# A nanobody against a carboxypeptidase regulatory-like domain

The nanobody covered a patch made mostly of loops, edged by short stretches of strand, on a carboxypeptidase regulatory-like domain-containing protein from an unclassified Acidobacteriota bacterium. The structures and the effects on binding described here were all computed, and none was measured.

Target sequence: MRGVTRTWFVFLLVFLFPGLLPTSSAWAQIATAELNGRVTDESGAVLPGATVTVTQTATGLVRTVVTESTGTYLISNLPTGPYRLEVMLQGFRTYVQTGIVLQVGATPIINAVLASSRSGSSSCRCRAVRSPTSS

Starting nanobody: QVQLQESGGGLVQAGGSLRLSCAASGSISGILAWTWYRQAPGKQREWVATMLSSGREYYASSVEGRFTLSRDNAKNTVYLQMNSLKPEDTAVYYCNLILRSGNYWGQGTQVTVSS

The predicted pose of the binder on its target:
Amino acid sequence: MRGVTRTWFVFLLVFLFPGLLPTSSAWAQIATAELNGRVTDESGAVLPGATVTVTQTATGLVRTVVTESTGTYLISNLPTGPYRLEVMLQGFRTYVQTGIVLQVGATPIINAVLASSRSGSSSCRCRAVRSPTSS
Amino acid sequence: QVQLQESGGGLVQAGGSLRLSCAASGSISGILAWTWYRQAPGKQREWVATMLSSGREYYASSVEGRFTLSRDNAKNTVYLQMNSLKPEDTAVYYCNLILRSGNYWGQGTQVTVSS
């Protein structure tokens, strides 16, 4: 009998206060954006497994993803505001981009080119087996 | 739940060769990169080589031309062929596997190169 009483009380509260229900889709008002792009070396070869870190400079929020097998990344559901983007892969200099301002619904594309951490050639491409298909 | 097993370390004379293996087991999906690191006593861990899922290979300048990566995708295994070994190559060698789900490390294998 307790379940019936509690259920009826919950329904009664909903009916008594219809004006208190959010009339705007507050859930649709979450101010988010996303970042996406491609990470390559200086030759244009894609870099899977690179770490992409975004930091919202106003709040200190940090999100981290790794690039996919195609060298691409997607970071979704980012709050609006100013961001710093860093891309890291061992053997390469860290790519840094500041002054990224995300607005509601923005989907900017930020591509990063990683340079070798030394002045010398990476010579990392001496024998690469790549899939050319990126449908 | 991914486990890495390094093997192939040991004692070798300068100028000799070793082949390290790193076999992954468990729930392996979405391999992005295989990476080798090494750590000599009293030193910071240093990057040695990386094989990307594309098959591209990158080497630290200290090992380029002497070390060669290879892989066996059917066995989820990466190899590091180490030729022309020097006493400076003495270290514990660690395998690192980058998946979409996270990074996994092995326990390391000792490589000792005597002069």

Residues are numbered sequentially along each chain, without an antibody numbering scheme. Each mutant was made from the template, meaning the best design up to that point.

## The CDR1 and CDR2 face

The first mutant changed binder Leu32 to Pro, Leu52 to Ile and Arg56 to Pro. Leu32 had rested against target Gly49, Glu68 and Ser69, Leu52 against Leu47 and Pro48, and Arg56 against Ala45. The combination was predicted to be very harmful to binding, and no reliable complex emerged. Two prolines may have distorted the loops, but no single substitution could be blamed.

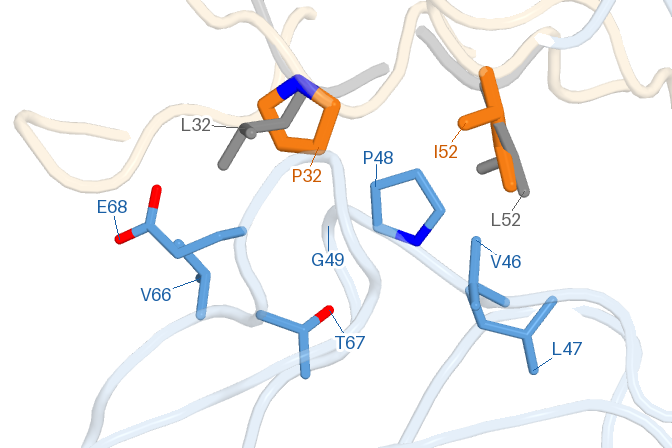
Leu32 to Pro and Leu52 to Ile, overlaid on the template pose near target Leu47, Pro48 and Glu68, with old side chains gray, new ones orange and target residues blue. Only one of the repeated predictions is pictured each time, with dashes for its possible hydrogen bonds; the text goes by what most predictions agree on, which may be fewer bonds.

Binder Tyr58, which hydrogen-bonded to target Asp41 and leaned on Phe92, was changed to Phe. This sharply lowered the predicted affinity and left the docking uncertain. Phe keeps the ring and lacks only the hydroxyl, so the polar contact probably mattered.

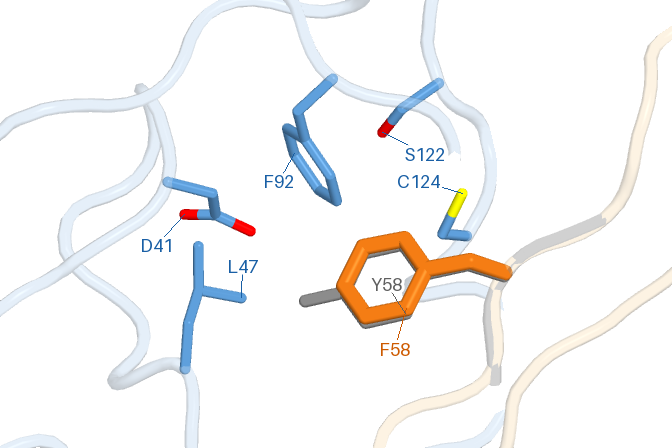
Tyr58 to Phe, overlaid on the template pose near target Asp41 and Phe92.

Ser53 to Ala altered a binder residue that only grazed target Pro48 and Ser69. The modelled interface became much weaker, with no dependable pose. Such light contacts did not explain the loss, though the serine may have helped shape CDR2.

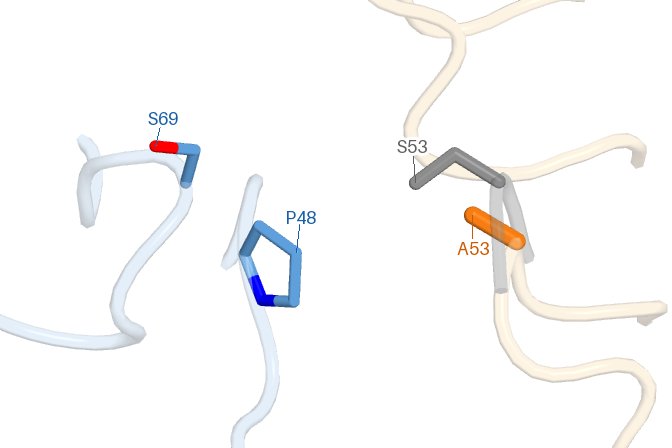
Ser53 to Ala, with target Pro48 and Ser69.

## CDR3 and the neighbouring loops

In the binder's CDR3, Leu99 just brushed target Val66 and was changed to Glu. Binding was predicted to be poorer, and the nanobody could not be placed reliably. Little direct contact was at stake, so the charge may instead have unsettled the loop.

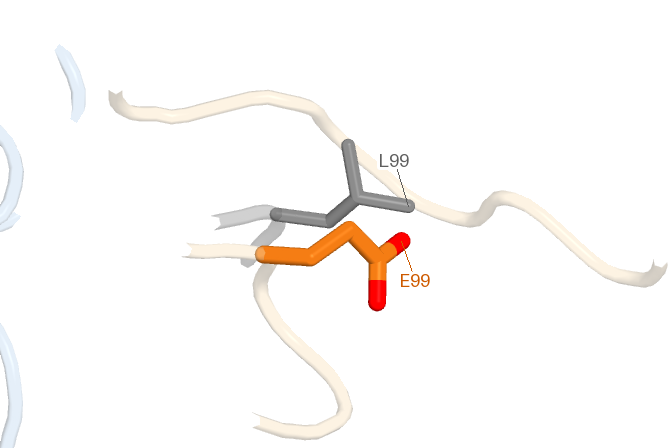
Leu99 to Glu, with no target residue close enough to be drawn.

The next mutant combined binder Ser54 to Met, Tyr58 to Phe and Arg100 to Lys. Ser54 had no steady partner, Tyr58 met target Asp41 and Phe92, and Arg100 formed a salt bridge with Glu68. The set was highly detrimental to computed binding and gave no trustworthy complex. Phe58 alone had done comparable damage, so little could be learned about the other two.

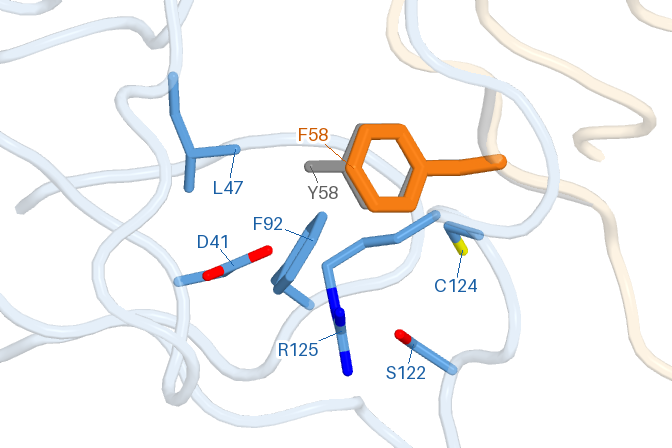
Tyr58 to Phe in the triple mutant, overlaid on the template pose near target Asp41, Leu47 and Phe92.

Tyr58 to Val put a small branched side chain in place of the binder's ring beside target Asp41 and Phe92. Predicted affinity fell steeply, and the pose was unresolved. Like Phe, Val has no side-chain group that can hydrogen-bond, which again suggested a need for polarity.

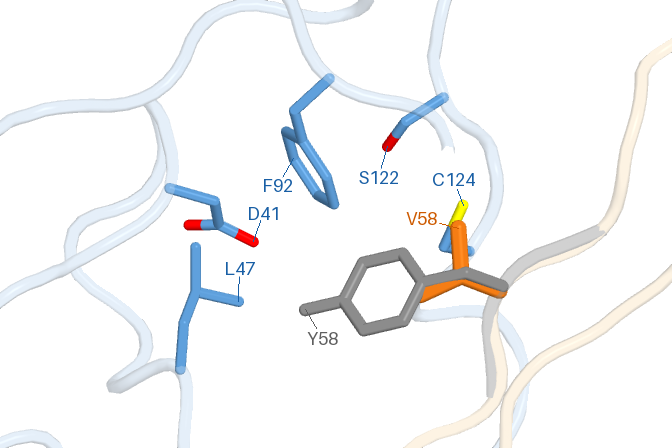
Tyr58 to Val, overlaid on the template pose near target Asp41 and Phe92.

Binder Leu32, lying against target Gly49, Glu68 and Ser69, was changed to Gln. The interface was computed to be far weaker, with no settled arrangement. Despite its polar neighbours, this spot seemed to favor a compact hydrocarbon, perhaps because glycine leaves the target backbone open to close packing.

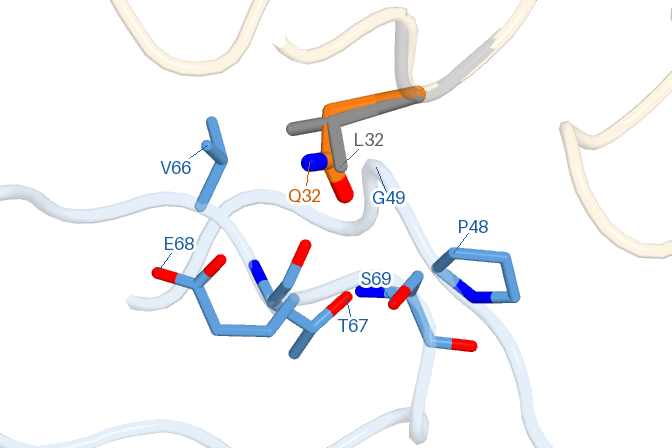
Leu32 to Gln, overlaid on the template pose near target Gly49, Glu68 and Ser69.

Ile98 to Thr changed a binder residue in marginal contact with target Gly49. Binding was expected to be better, and this mutant became the template. Thr98 lightly touched both Gly49 and Val66, and the pose shifted. Binder Trp47 now reached target Cys124, Tyr58 reached Cys126, and Glu57 made a backbone-to-backbone hydrogen bond with Arg127. The smaller side chain may have let the nanobody settle differently, since most of the new contacts lay elsewhere.

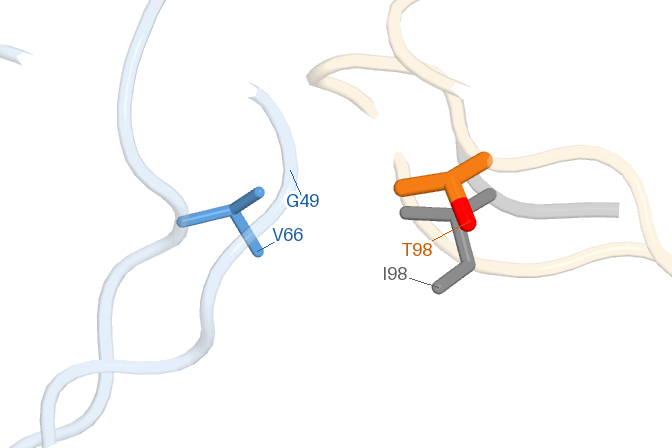
Ile98 to Thr, with target Gly49 and Val66.

## CDR2 beside target Phe92

Tyr58 to Phe was tried on the Thr98 template, where the binder's tyrosine bonded to target Asp41 and contacted Phe92, Cys124 and Cys126. The substitution was predicted to do severe harm, leaving no credible pose. Even with more surface against the ring, the hydroxyl apparently still mattered.

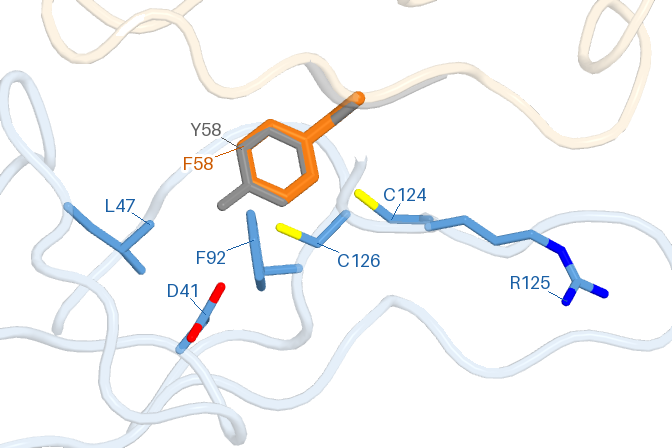
Tyr58 to Phe, overlaid on the template pose near target Asp41, Phe92, Cys124 and Cys126.

The same Tyr58, with the same partners, was then changed to Thr. This raised the predicted affinity, and Thr58 joined Thr98 in the template. The pose moved again, with Thr58 hydrogen-bonding to the backbone of target Gln90 while still touching Phe92. Binder Arg56 left target Ala45 for Phe92, while Tyr37 lost its contact with Gln90 and Trp47 its contact with Cys124. Thr resembles Val in shape but carries a hydroxyl, suggesting that hydrogen bonding counted for more than size, although Val had been tested on the earlier template.

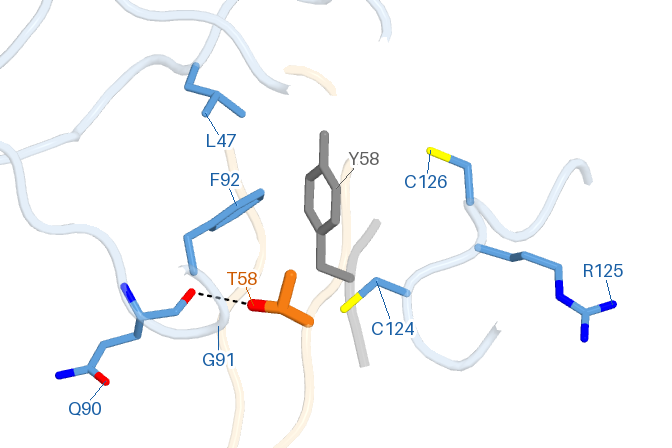
Tyr58 to Thr, with target Gln90, Gly91 and Phe92.

## Across the three CDRs

Binder Leu32 to Pro, Thr58 to Tyr and Arg100 to Phe were made together. Leu32 had covered target Gly49, Glu68 and Ser69, Thr58 had met Gln90 and Phe92, and Arg100 had paired with Glu68. The modelled interface became far weaker, and its geometry was unreliable. Tyr58 had been tolerated before, so the proline or the loss of the salt bridge seemed the likelier cause.

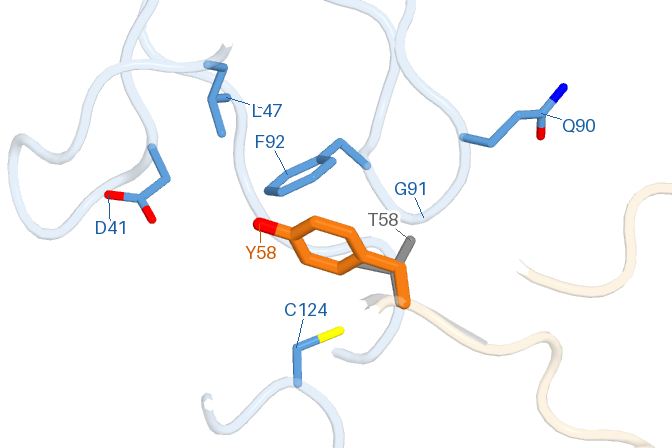
Thr58 to Tyr in the triple mutant, overlaid on the template pose near target Asp41, Gln90 and Phe92.

Another mutant carried binder Leu32 to Tyr, Thr50 to Lys and Glu57 to Asp. Leu32 sat against target Gly49, Glu68 and Ser69, Thr50 skimmed Gln90, and Glu57 had no persistent contact in this template. Predicted binding was much poorer, with no convincing complex. Either Tyr or Lys could have crowded the interface, but their effects were not separated.

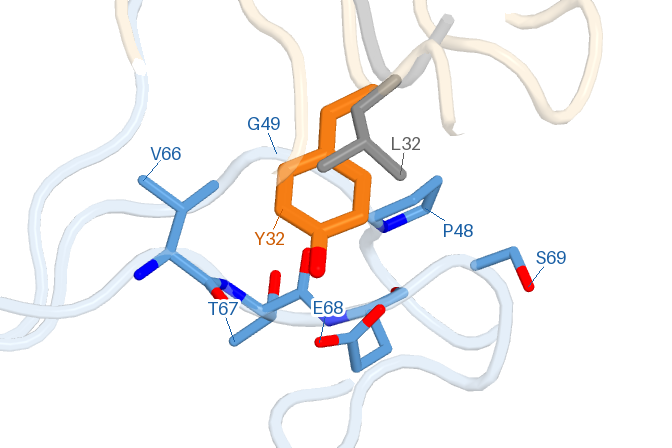
Leu32 to Tyr, overlaid on the template pose near target Gly49, Glu68 and Ser69.

Thr50 to Ser, made alone, removed a methyl group from the binder residue that skimmed target Gln90. It was very damaging to computed binding, and the docking became uncertain. So slight a contact offered no clear explanation.

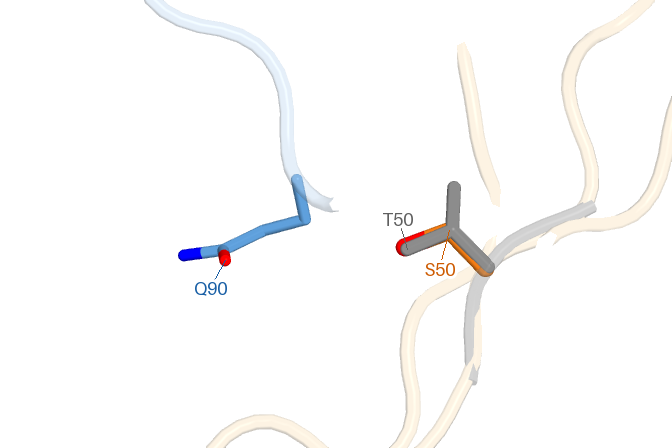
Thr50 to Ser, overlaid on the template pose near target Gln90.

## The loops around target Pro48 and Gly49

Binder Leu52 to Val, Ser53 to Asp and Thr58 to Gly came as a group. Leu52 had nestled against target Leu47, Pro48 and Leu89, Ser53 had grazed Pro48, and Thr58 had engaged Gln90 and Phe92. Together they greatly reduced the expected affinity and gave no well-defined pose. Less hydrophobic packing, a new charge and a missing hydroxyl were all plausible causes.

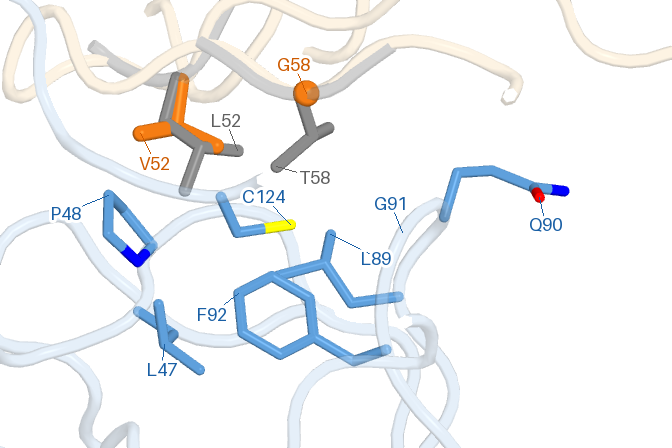
Leu52 to Val and Thr58 to Gly, overlaid on the template pose near target Pro48, Leu89, Gln90 and Phe92.

Leu32 to His placed a polar ring where the binder met target Gly49, Glu68 and Ser69. The predicted interface was much weaker and could not be modelled with confidence. As with Gln, the replacement probably could not reproduce the snug nonpolar fit of leucine.

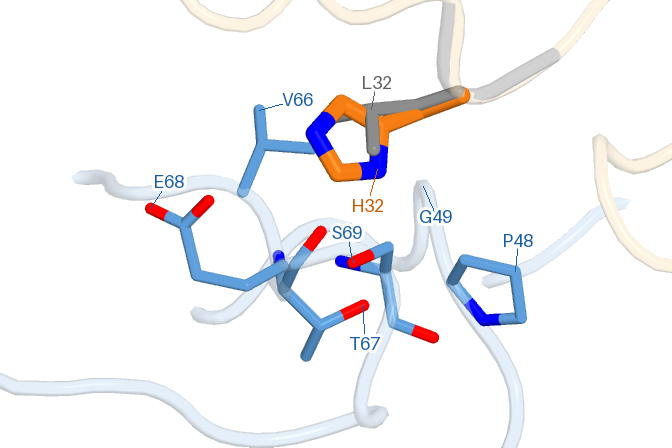
Leu32 to His, overlaid on the template pose near target Gly49, Glu68 and Ser69.

Binder Thr50 to Ser, Ser54 to Thr and Tyr59 to Asp were then combined. Thr50 and Ser54 had only fleeting contact with target Gln90 and Pro48, respectively, and Tyr59 had no regular partner. Binding was predicted to improve, and all three were kept. Ser50 still brushed Gln90, while Thr54 sat more firmly against Pro48. Asp59 made a salt bridge and a backbone hydrogen bond with target Arg118, which binder Glu64 now also contacted. Charge pairing and closer packing plausibly outweighed Ser50, which had been unfavorable alone, but neither Thr54 nor Asp59 was tested separately.

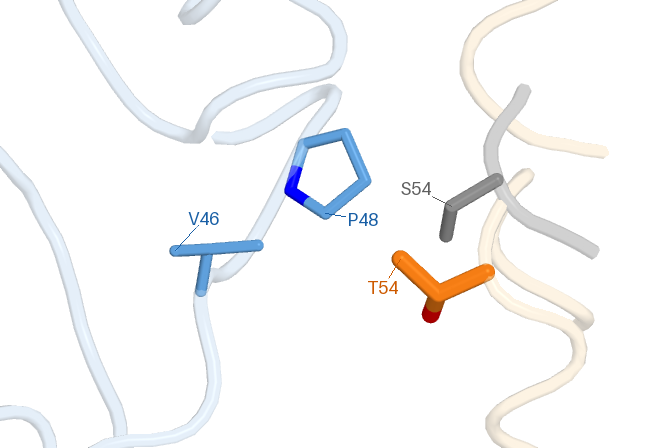
Ser54 to Thr, with target Val46 and Pro48.

## The interface as a whole

That mutant was the best overall, with a confidently modelled interface and far better predicted binding than the start. It carried Thr50 to Ser, Ser54 to Thr, Tyr58 to Thr, Tyr59 to Asp and Ile98 to Thr.

Final nanobody: QVQLQESGGGLVQAGGSLRLSCAASGSISGILAWTWYRQAPGKQREWVASMLSTGRETDASSVEGRFTLSRDNAKNTVYLQMNSLKPEDTAVYYCNLTLRSGNYWGQGTQVTVSS

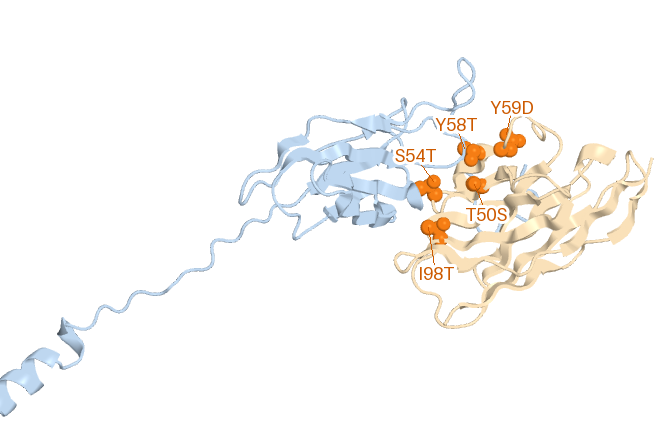
The whole final complex, with the target pale blue, the binder pale orange and the side chains that differ from the start as orange spheres.

The predictions favored a binder with nonpolar packing surrounded by complementary charges. Binder Leu32 covered target Gly49, Glu68 and Ser69, Leu52 met Pro48 and Leu89, and Trp47 lay against Gln90 and Gly91. Threonines suited binder positions 54, 58 and 98, facing target Pro48, Phe92 and Val66. Binder Arg56 and Arg100 paired with target Asp41 and Glu68, while binder Asp59 and Glu64 paired with target Arg118, and Glu57 with Arg127. None of these salt bridges was tested by a single substitution.

Position 58 was best served by a side chain with a hydroxyl, and Thr was preferred to Tyr. The models argued against Phe or Val there, Gln or His at 32, Ala at 53, Glu at 99, and Ser at 50 without its accompanying substitutions. Loop prolines also looked risky, though they appeared only in combinations.